# Designing a minibinder for an RNA 2',3'-cyclic phosphodiesterase

The target is an RNA 2',3'-cyclic phosphodiesterase from Candidatus Pacearchaeota, possibly one domain of it: MRTFICLDLPNDVLDEIVKVQERLSKTNLIKGKFTEKQNIHLTLKFLGNIDKAKLNEVKERLNELKFKKFNLKLSKLGVFSEKSVRIVWVSVVGQELFELQKDIDFCLRDLFEKEDRFMGHITIVRPKAVKNKEKLLDELKNIGFSKLNFEADKIYLKKSELTTLGPRYETLMKISCS

The starting binder has 66 residues: MTFEELLAEYSKMDWDEKAKRQYEIYKANGGELDYSLFSKVFSRVLGAPIPQFDLFEVVQDLAAEQ

Folding the sequences together gives this model.
């Protein structure tokens, strides 16, 4: 089964992201998938396809994980590559986010490679095609949205299953802050 | 495949060509990909950090477009 570890987002953050998605959609610059509200999340680690034995070992390791709750802030809209726009994201800032991600990598170090390219971000659109790339990139710089602060107090281990309607996520484990 | 072999192959491909090539490798390997290796290669070529989950999502989208 395909699995990953993530933060979920509070309703006020989700509502702000949906407003950004609506503004991007109204530009008519993007053909593609706007991430469904229930699927919007911040990925901490991708585990790939794992069997039941490895899943049970992951759960045992994560049960030992301890972290304190911390604050995060929405920052800016962006893309990974201006040459080929396949993901549009909202960046998230907060030093403890990187420490939590490092702790997860360490907790699982014998089972998975670390995520050397971690960036705090929330994917909001996966374009298939972009009509005017320069105009889209300019729009991303100029869209105003509330740079909300929010608290992280839980992480989730999730299964990802691709359906004809897109990915469906199922929670396999919740780890609360101590 | 090694980091050097992949880097040499991908050096003149655009993002979509790289991701399509990755999907071909993924399919040939029975639905598996070394996302750590490919994340490193893509980050070098594009000059931007591409995390493993995001690379998986792009590969999955390209599969759906075929």
């Amino acid at each position: 089964m395909r699995t990953f570890i993530c933060l979920d987002l509070p309703n006020d953050v989700l509502d702000e992201i949906v407003k950004v998605q609506e503004r991007l959609s109204k530009t008519n610059l993007i053909k593609g998938k706007f991430t469904e509200k229930q699927n919007i999340h911040l990925t901490l680690k991708f585990l790939g396809n794992i069997d039941k034995a490895k899943l049970n070992e992951v759960k045992e390791r994560l049960n030992e994980l301890k972290f304190k709750k911390f604050n995060l802030k929405l920052s800016k809209l962006g893309v990974f590559s201006e040459k080929s726009v396949r993901i549009v994201w909202v960046s998230v800032v907060g030093q403890e986010l990187f420490e939590l991600q490092k702790d997860i990598d360490f907790c699982l170090r014998d089972l998975f490679e670390k995520e050397d390219r971690f960036m705090g971000h929330i994917t909001i659109v996966r374009p298939k095609a972009v009509k005017n790339k320069e105009k889209l990139l300019d729009e991303l710089k100029n869209i105003g949205f509330s740079k909300l602060n929010f608290e992280a107090d839980k992480i989730y281990l999730k299964k990802s299953e691709l359906t004809t309607l897109g990915p469906r996520y199922e929670t396999l484990m919740k780890i609360s802050c101590s | 495949m090694t980091f050097e072999e992949l880097l040499a192959e991908y050096s003149k491909m655009d993002w979509d060509e790289k991701a399509k090539r990755q999907y071909e490798i993924y399919k040939a390997n029975g639905g598996e990909l070394d996302y750590s290796l490919f994340s490193k290669v893509f980050s070098r070529v594009l000059g931007a950090p591409i995390p493993q989950f995001d690379l998986f999502e792009v590969v999955q989208d390209l599969a759906a477009e075929q």

The site lies across the target's strands and nearby loops. It mixes aromatic side chains (Phe4, Phe46, Phe80), histidines (His41, His121) and positive charges (Arg2, Arg86, Arg126, Lys128). The binder meets it with its fourth helix, the preceding loop and parts of its second and third helices. All structures and binding outcomes here come from computation, not measurement.

What happens when the binder takes the swaps Phe53→Ile and Asp61→Glu? The predicted effect is strongly negative. Phe53 rests against the target's Phe4, His41, Thr43 and Phe46, and Asp61 forms a salt bridge with its Arg126, but the variant has no reliable placement. Glutamate keeps the charge, so the lost ring is the likelier culprit, though the swaps are not tested separately.

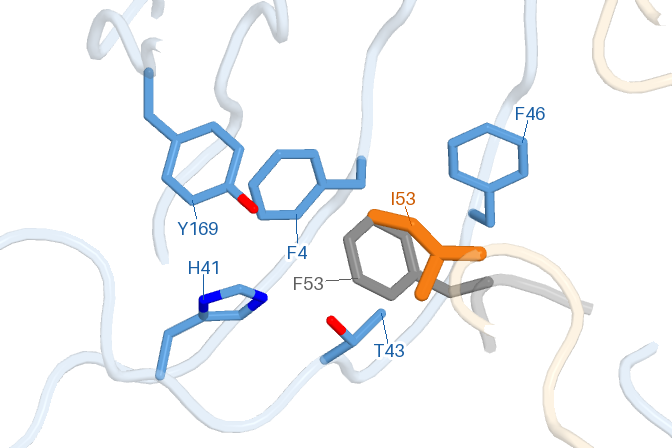
Phe53→Ile beside the target's Phe4, His41, Thr43 and Phe46, with the old side chain gray, the new one orange and target residues blue. In every panel, a dashed line is a polar contact in that particular model; the text counts only contacts that most of the models share.

How do Trp15→Leu and Asp54→Asn fare? Their predicted effect is very negative. In the starting design, Trp15 touches the target's Ser84, while Asp54 lies against its Phe80 and Ile87 and hydrogen bonds to its His121. Leucine offers less surface and asparagine drops the charge; either might explain why no convincing complex emerges.

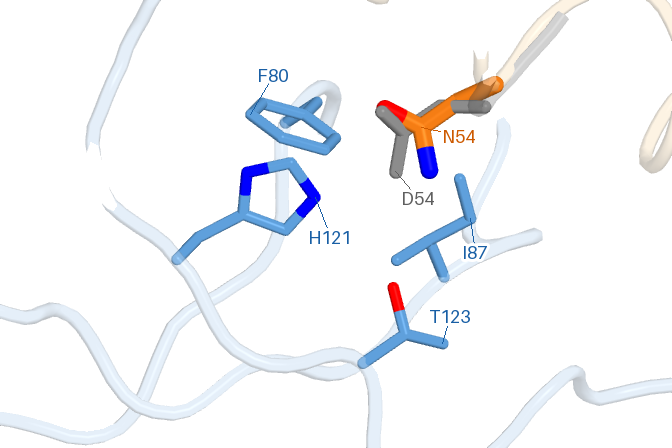
Asp54→Asn with the target's Phe80, Ile87, His121 and Thr123.

What about Ser43→Gln with Pro51→Asp? The prediction is sharply negative. The binder's Ser43 hydrogen bonds to the target's Arg117, and Pro51, just before the fourth helix, leans on the target's Phe80. The variant's position is uncertain, perhaps because aspartate loosens the loop and puts a charge against an aromatic ring.

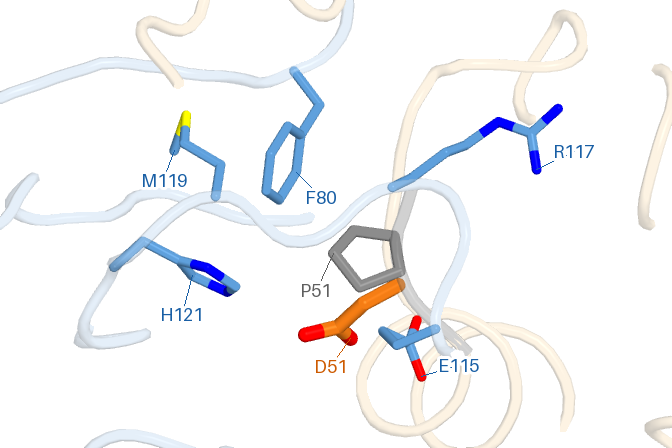
Pro51→Asp near the target's Phe80, Arg117 and His121.

Where do Phe56→Leu and Leu62→Tyr take the design? The predicted effect is positive, and this variant becomes the current lead. Leu56 meets the target's Arg2 and Phe46 just as phenylalanine does, so a ring seems unnecessary here. Leu62 only grazes the target's Arg86, and Tyr62 makes no lasting contact. Elsewhere, the binder's Phe53 and Glu57 reach the target's Tyr169 and Pro51 reaches its His121, while Asp54 loses some packing. The helix may seat better, but neither swap can claim the gain alone.

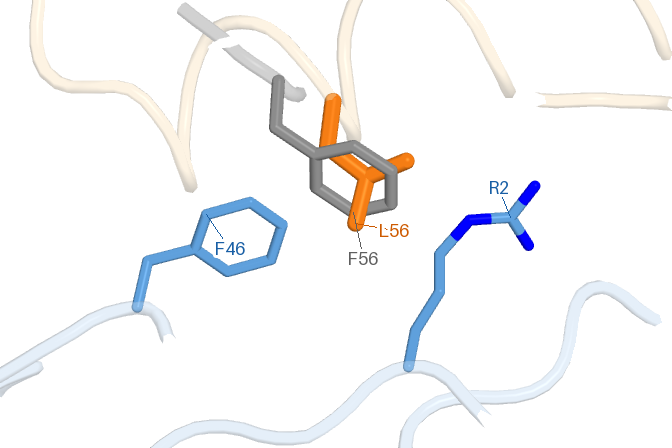
Phe56→Leu against the target's Arg2 and Phe46.

With those swaps in place, what do Glu32→Ser and Ala48→Phe do? They have a large negative predicted effect. Ser32, in a binder loop, hydrogen bonds to the target's Asn49 but gives up glutamate's salt bridge with Arg2. Phe48 adds the target's Phe80 to alanine's contact with Ser81, yet the binder's Ile50 loses Phe80. The new ring may crowd its neighbors.

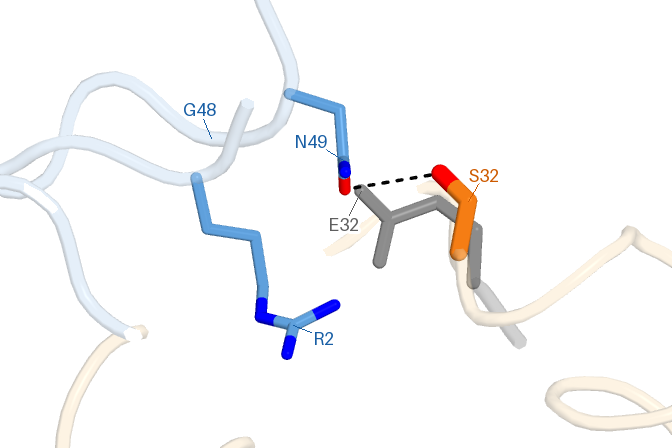
Glu32→Ser with the target's Arg2, Gly48 and Asn49.

How does the third helix respond to Val45→Ile and Leu46→Gln? The predicted effect is heavily negative. The binder's Leu46 sits against the target's Ser81 and Ser84, with a backbone hydrogen bond to Ser81; glutamine touches Lys83 instead. Ile45 reaches the target's Ser84, where valine only brushes Lys83. The whole binder shifts and loses polar links to the target's Arg2, suggesting that this helix end helps set its position.

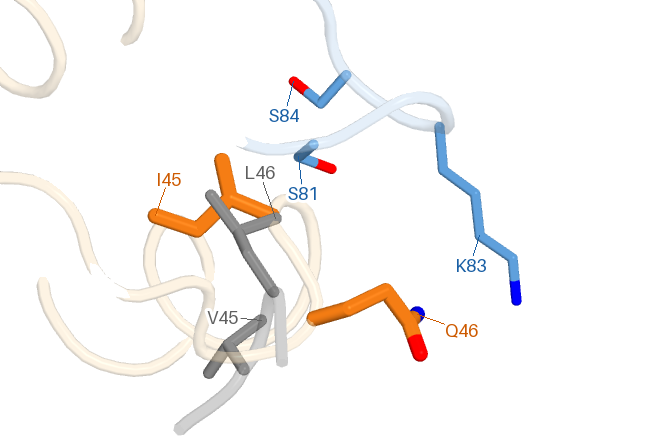
Leu46→Gln and Val45→Ile by the target's Ser81, Lys83 and Ser84.

What comes of pairing Leu46→Ser with Phe53→Ile? Again the predicted effect is strongly negative, with no dependable binding position. Serine is too small to replace leucine against the target's Ser81 and Ser84, and isoleucine lacks the flat face that meets its Phe4, His41 and Phe46. Both Ile53 variants lose their footing, which points to the ring without isolating it.

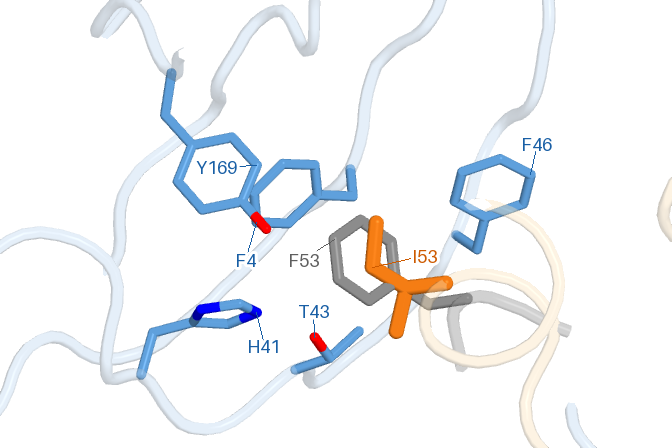
Phe53→Ile among the target's Phe4, His41, Thr43, Phe46 and Tyr169.

Near the binder's C-terminus, what do Ala63→Val and Glu65→Pro bring? The predicted effect is negative, though less severe. Valine, like alanine, only skims the target's Leu162. Proline gives up glutamate's salt bridge with the target's Lys128 and hardly touches Thr164. The lost charge and proline's poor fit in a helix are both plausible causes.

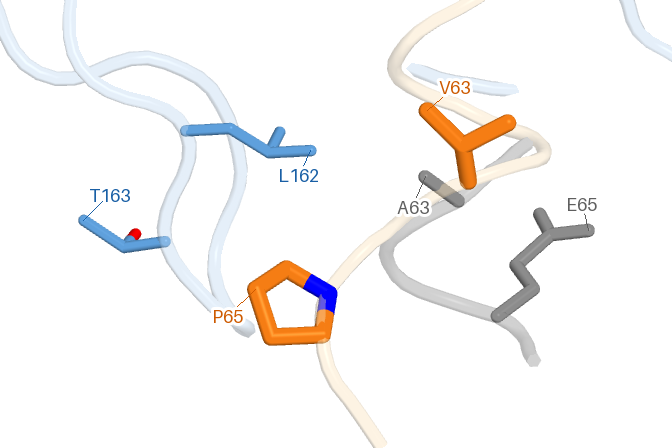
Glu65→Pro and Ala63→Val near the target's Leu162 and Thr163, with the old binder overlaid on the new pose.

What follows from Glu57→Asp and Asp61→Ser? A large negative effect is predicted. In the current lead, both acids form salt bridges with the target's Arg126, and Glu57 also hydrogen bonds to its Tyr169. Shortening one and neutralizing the other probably undoes this pairing, and the variant cannot be placed with confidence.

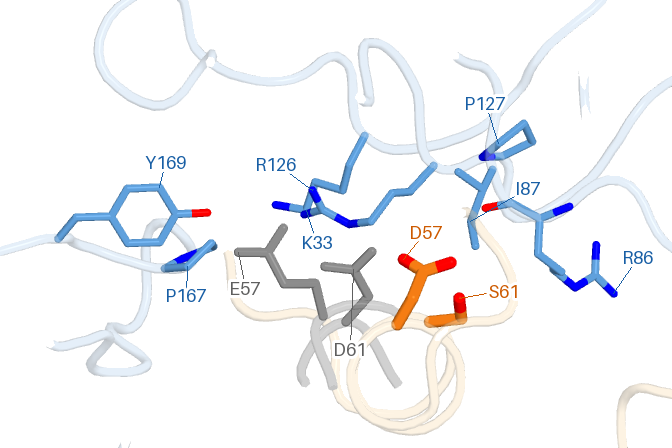
Glu57→Asp and Asp61→Ser near the target's Lys33, Arg126 and Tyr169, with the variant overlaid on the earlier design's pose.

And Glu32→Lys together with Asp54→Ala? The prediction turns deeply negative, and no trustworthy pose remains. Lysine would bring a positive charge toward the target's Arg2, glutamate's partner. Alanine's methyl group cannot make the hydrogen bonds that Asp54 forms with the target's His121 and Thr123.

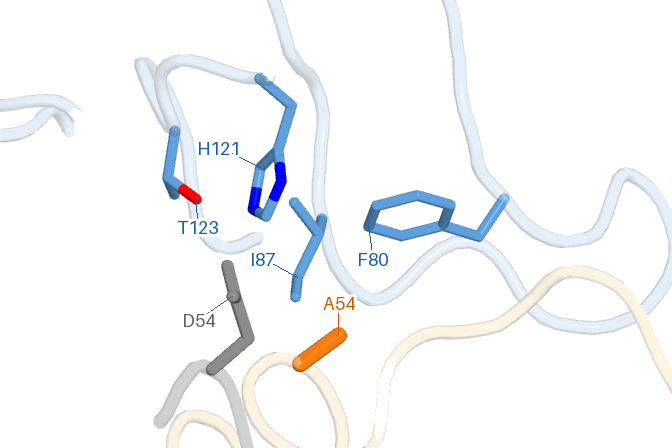
Asp54→Ala beside the target's Ile87, His121 and Thr123.

How does the current lead take Ala48→Gln and Glu65→Tyr? The predicted effect is negative by a wide margin. Gln48 trades alanine's contact with the target's Ser81 for packing and a hydrogen bond to the backbone of Phe80. Tyr65 still touches the target's Lys128, but without a salt bridge. That loss may matter, although the contacts do not fully explain so large a drop.

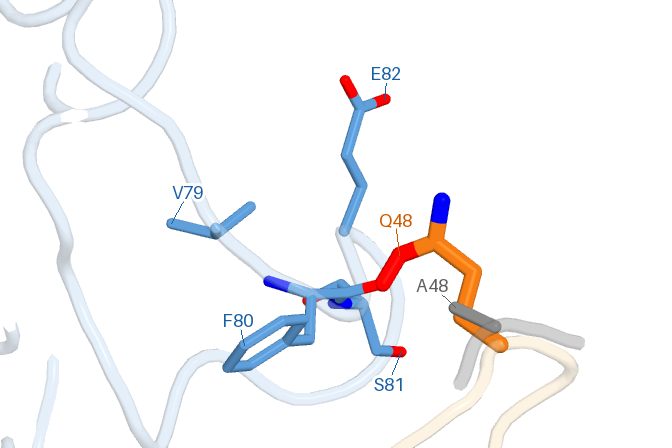
Ala48→Gln along the target's Val79, Phe80, Ser81 and Glu82.

What changes with Tyr26→Val and Leu56→Trp? Their predicted effect is strongly negative. Valine loses tyrosine's faint touch on the target's Arg2. Trp56 keeps the target's Arg2 and Phe46 and extends to Ser160, while the binder's Glu32 and Glu57 lose their links to Arg2 and Tyr169. Tryptophan may be too bulky, or the smaller residue 26 may unsettle the binder's fold.

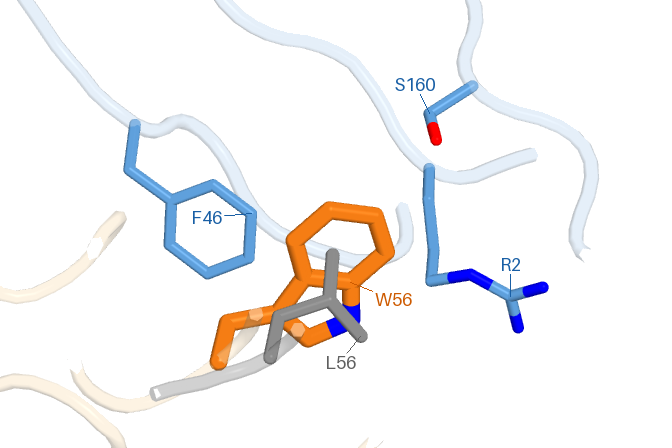
Leu56→Trp with the target's Arg2, Phe46 and Ser160.

What if the fourth helix carries Phe53→Tyr and Glu57→Tyr? Here the predicted effect is very negative, leaving the binding position unresolved. Tyr53 keeps the ring but adds a hydroxyl that may not fit among the target's Phe4, His41 and Phe46. Tyr57 removes a charge facing the target's Arg126.

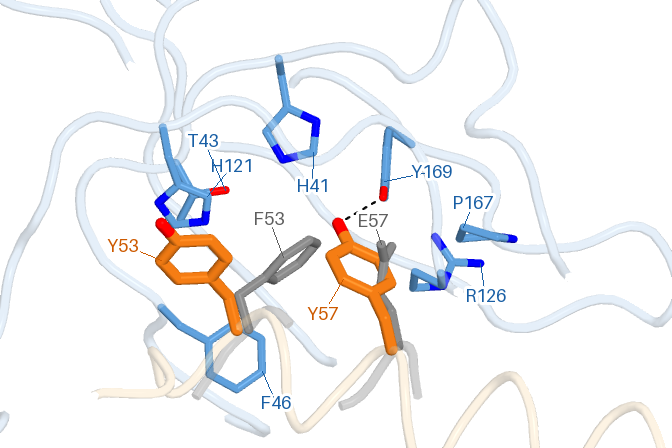
Phe53→Tyr and Glu57→Tyr near the target's His41, Phe46, Arg126 and Tyr169.

How do Asp54→Glu and Ala63→Phe compare with the current lead? The predicted effect is negative, but the binder stays docked. Glu54 preserves the hydrogen bonds to the target's His121 and Thr123, while Phe63 loses alanine's light contact with its Leu162. Links to the target's Arg2 and Ser81 also drop away. This is milder than the Asn54 and Ala54 rounds, hinting that the acid matters, though the accompanying swaps differ.

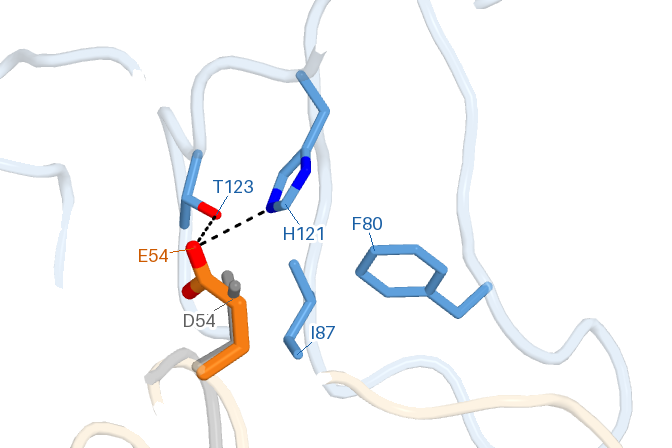
Asp54→Glu with the target's Ile87, His121 and Thr123.

What do Tyr10→Phe and Ala63→Glu yield? The predicted effect is strongly positive, and both swaps are kept. Residue 10, in the first helix, has no steady target contact either way, so any benefit is probably indirect. Glu63 rests against the target's Leu162, which alanine scarcely reaches. The binder's Gln60 gains a hydrogen bond to the target's Ser160, Trp15 reaches its Ile87 and Ala48 its Phe80. The Glu32–Arg2 and Glu57–Tyr169 links disappear, so neither seems essential. How the two swaps share the credit is unknown.

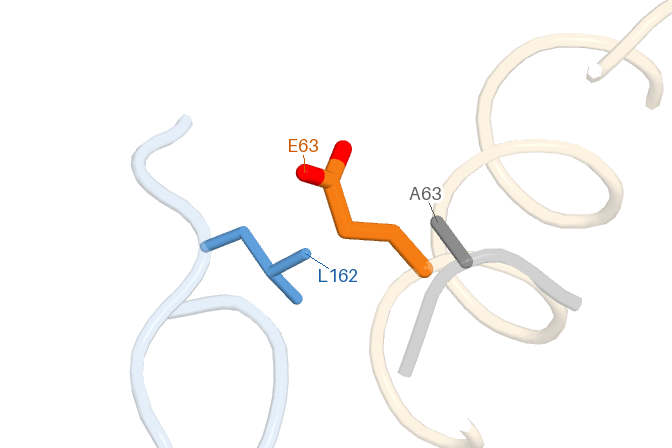
Ala63→Glu beside the target's Leu162.

The best design overall carries Tyr10→Phe, Phe56→Leu, Leu62→Tyr and Ala63→Glu. It has a confidently modelled interface and is predicted to bind far better than the start: MTFEELLAEFSKMDWDEKAKRQYEIYKANGGELDYSLFSKVFSRVLGAPIPQFDLLEVVQDYEAEQ

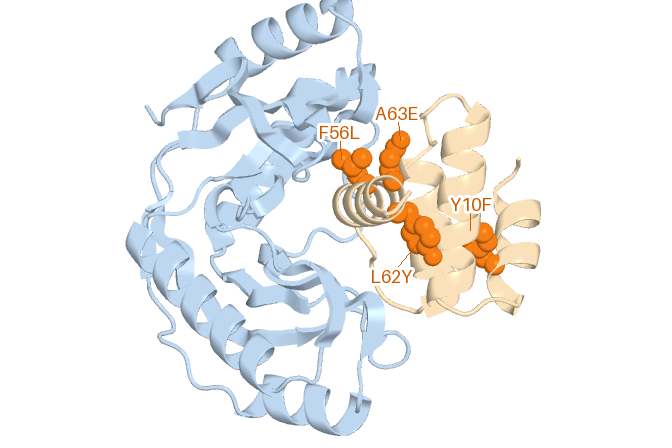
The final complex, with the target pale blue, the binder pale orange and side chains changed from the start as orange spheres.

So what does this target want? Every round pairs two swaps, so individual preferences are inferences. The predictions favor a binder helix with phenylalanine at 53 against the target's Phe4, His41 and Phe46, aspartate at 54 for its His121 and Thr123, and a moderate hydrophobic side chain such as leucine at 56. They favor acids at 57 and 61 facing the target's Arg126 and at 65 facing Lys128, with glutamate at 63 beside Leu162. Along the target's loop from Phe80 to Ile87, they favor keeping the binder's Trp15, Leu46, Ala48 and Pro51. They argue against replacing Phe53, neutralizing those helix acids, putting polar residues at 46 or 51, enlarging 48 or using tryptophan at 56, even when a bigger side chain adds contacts.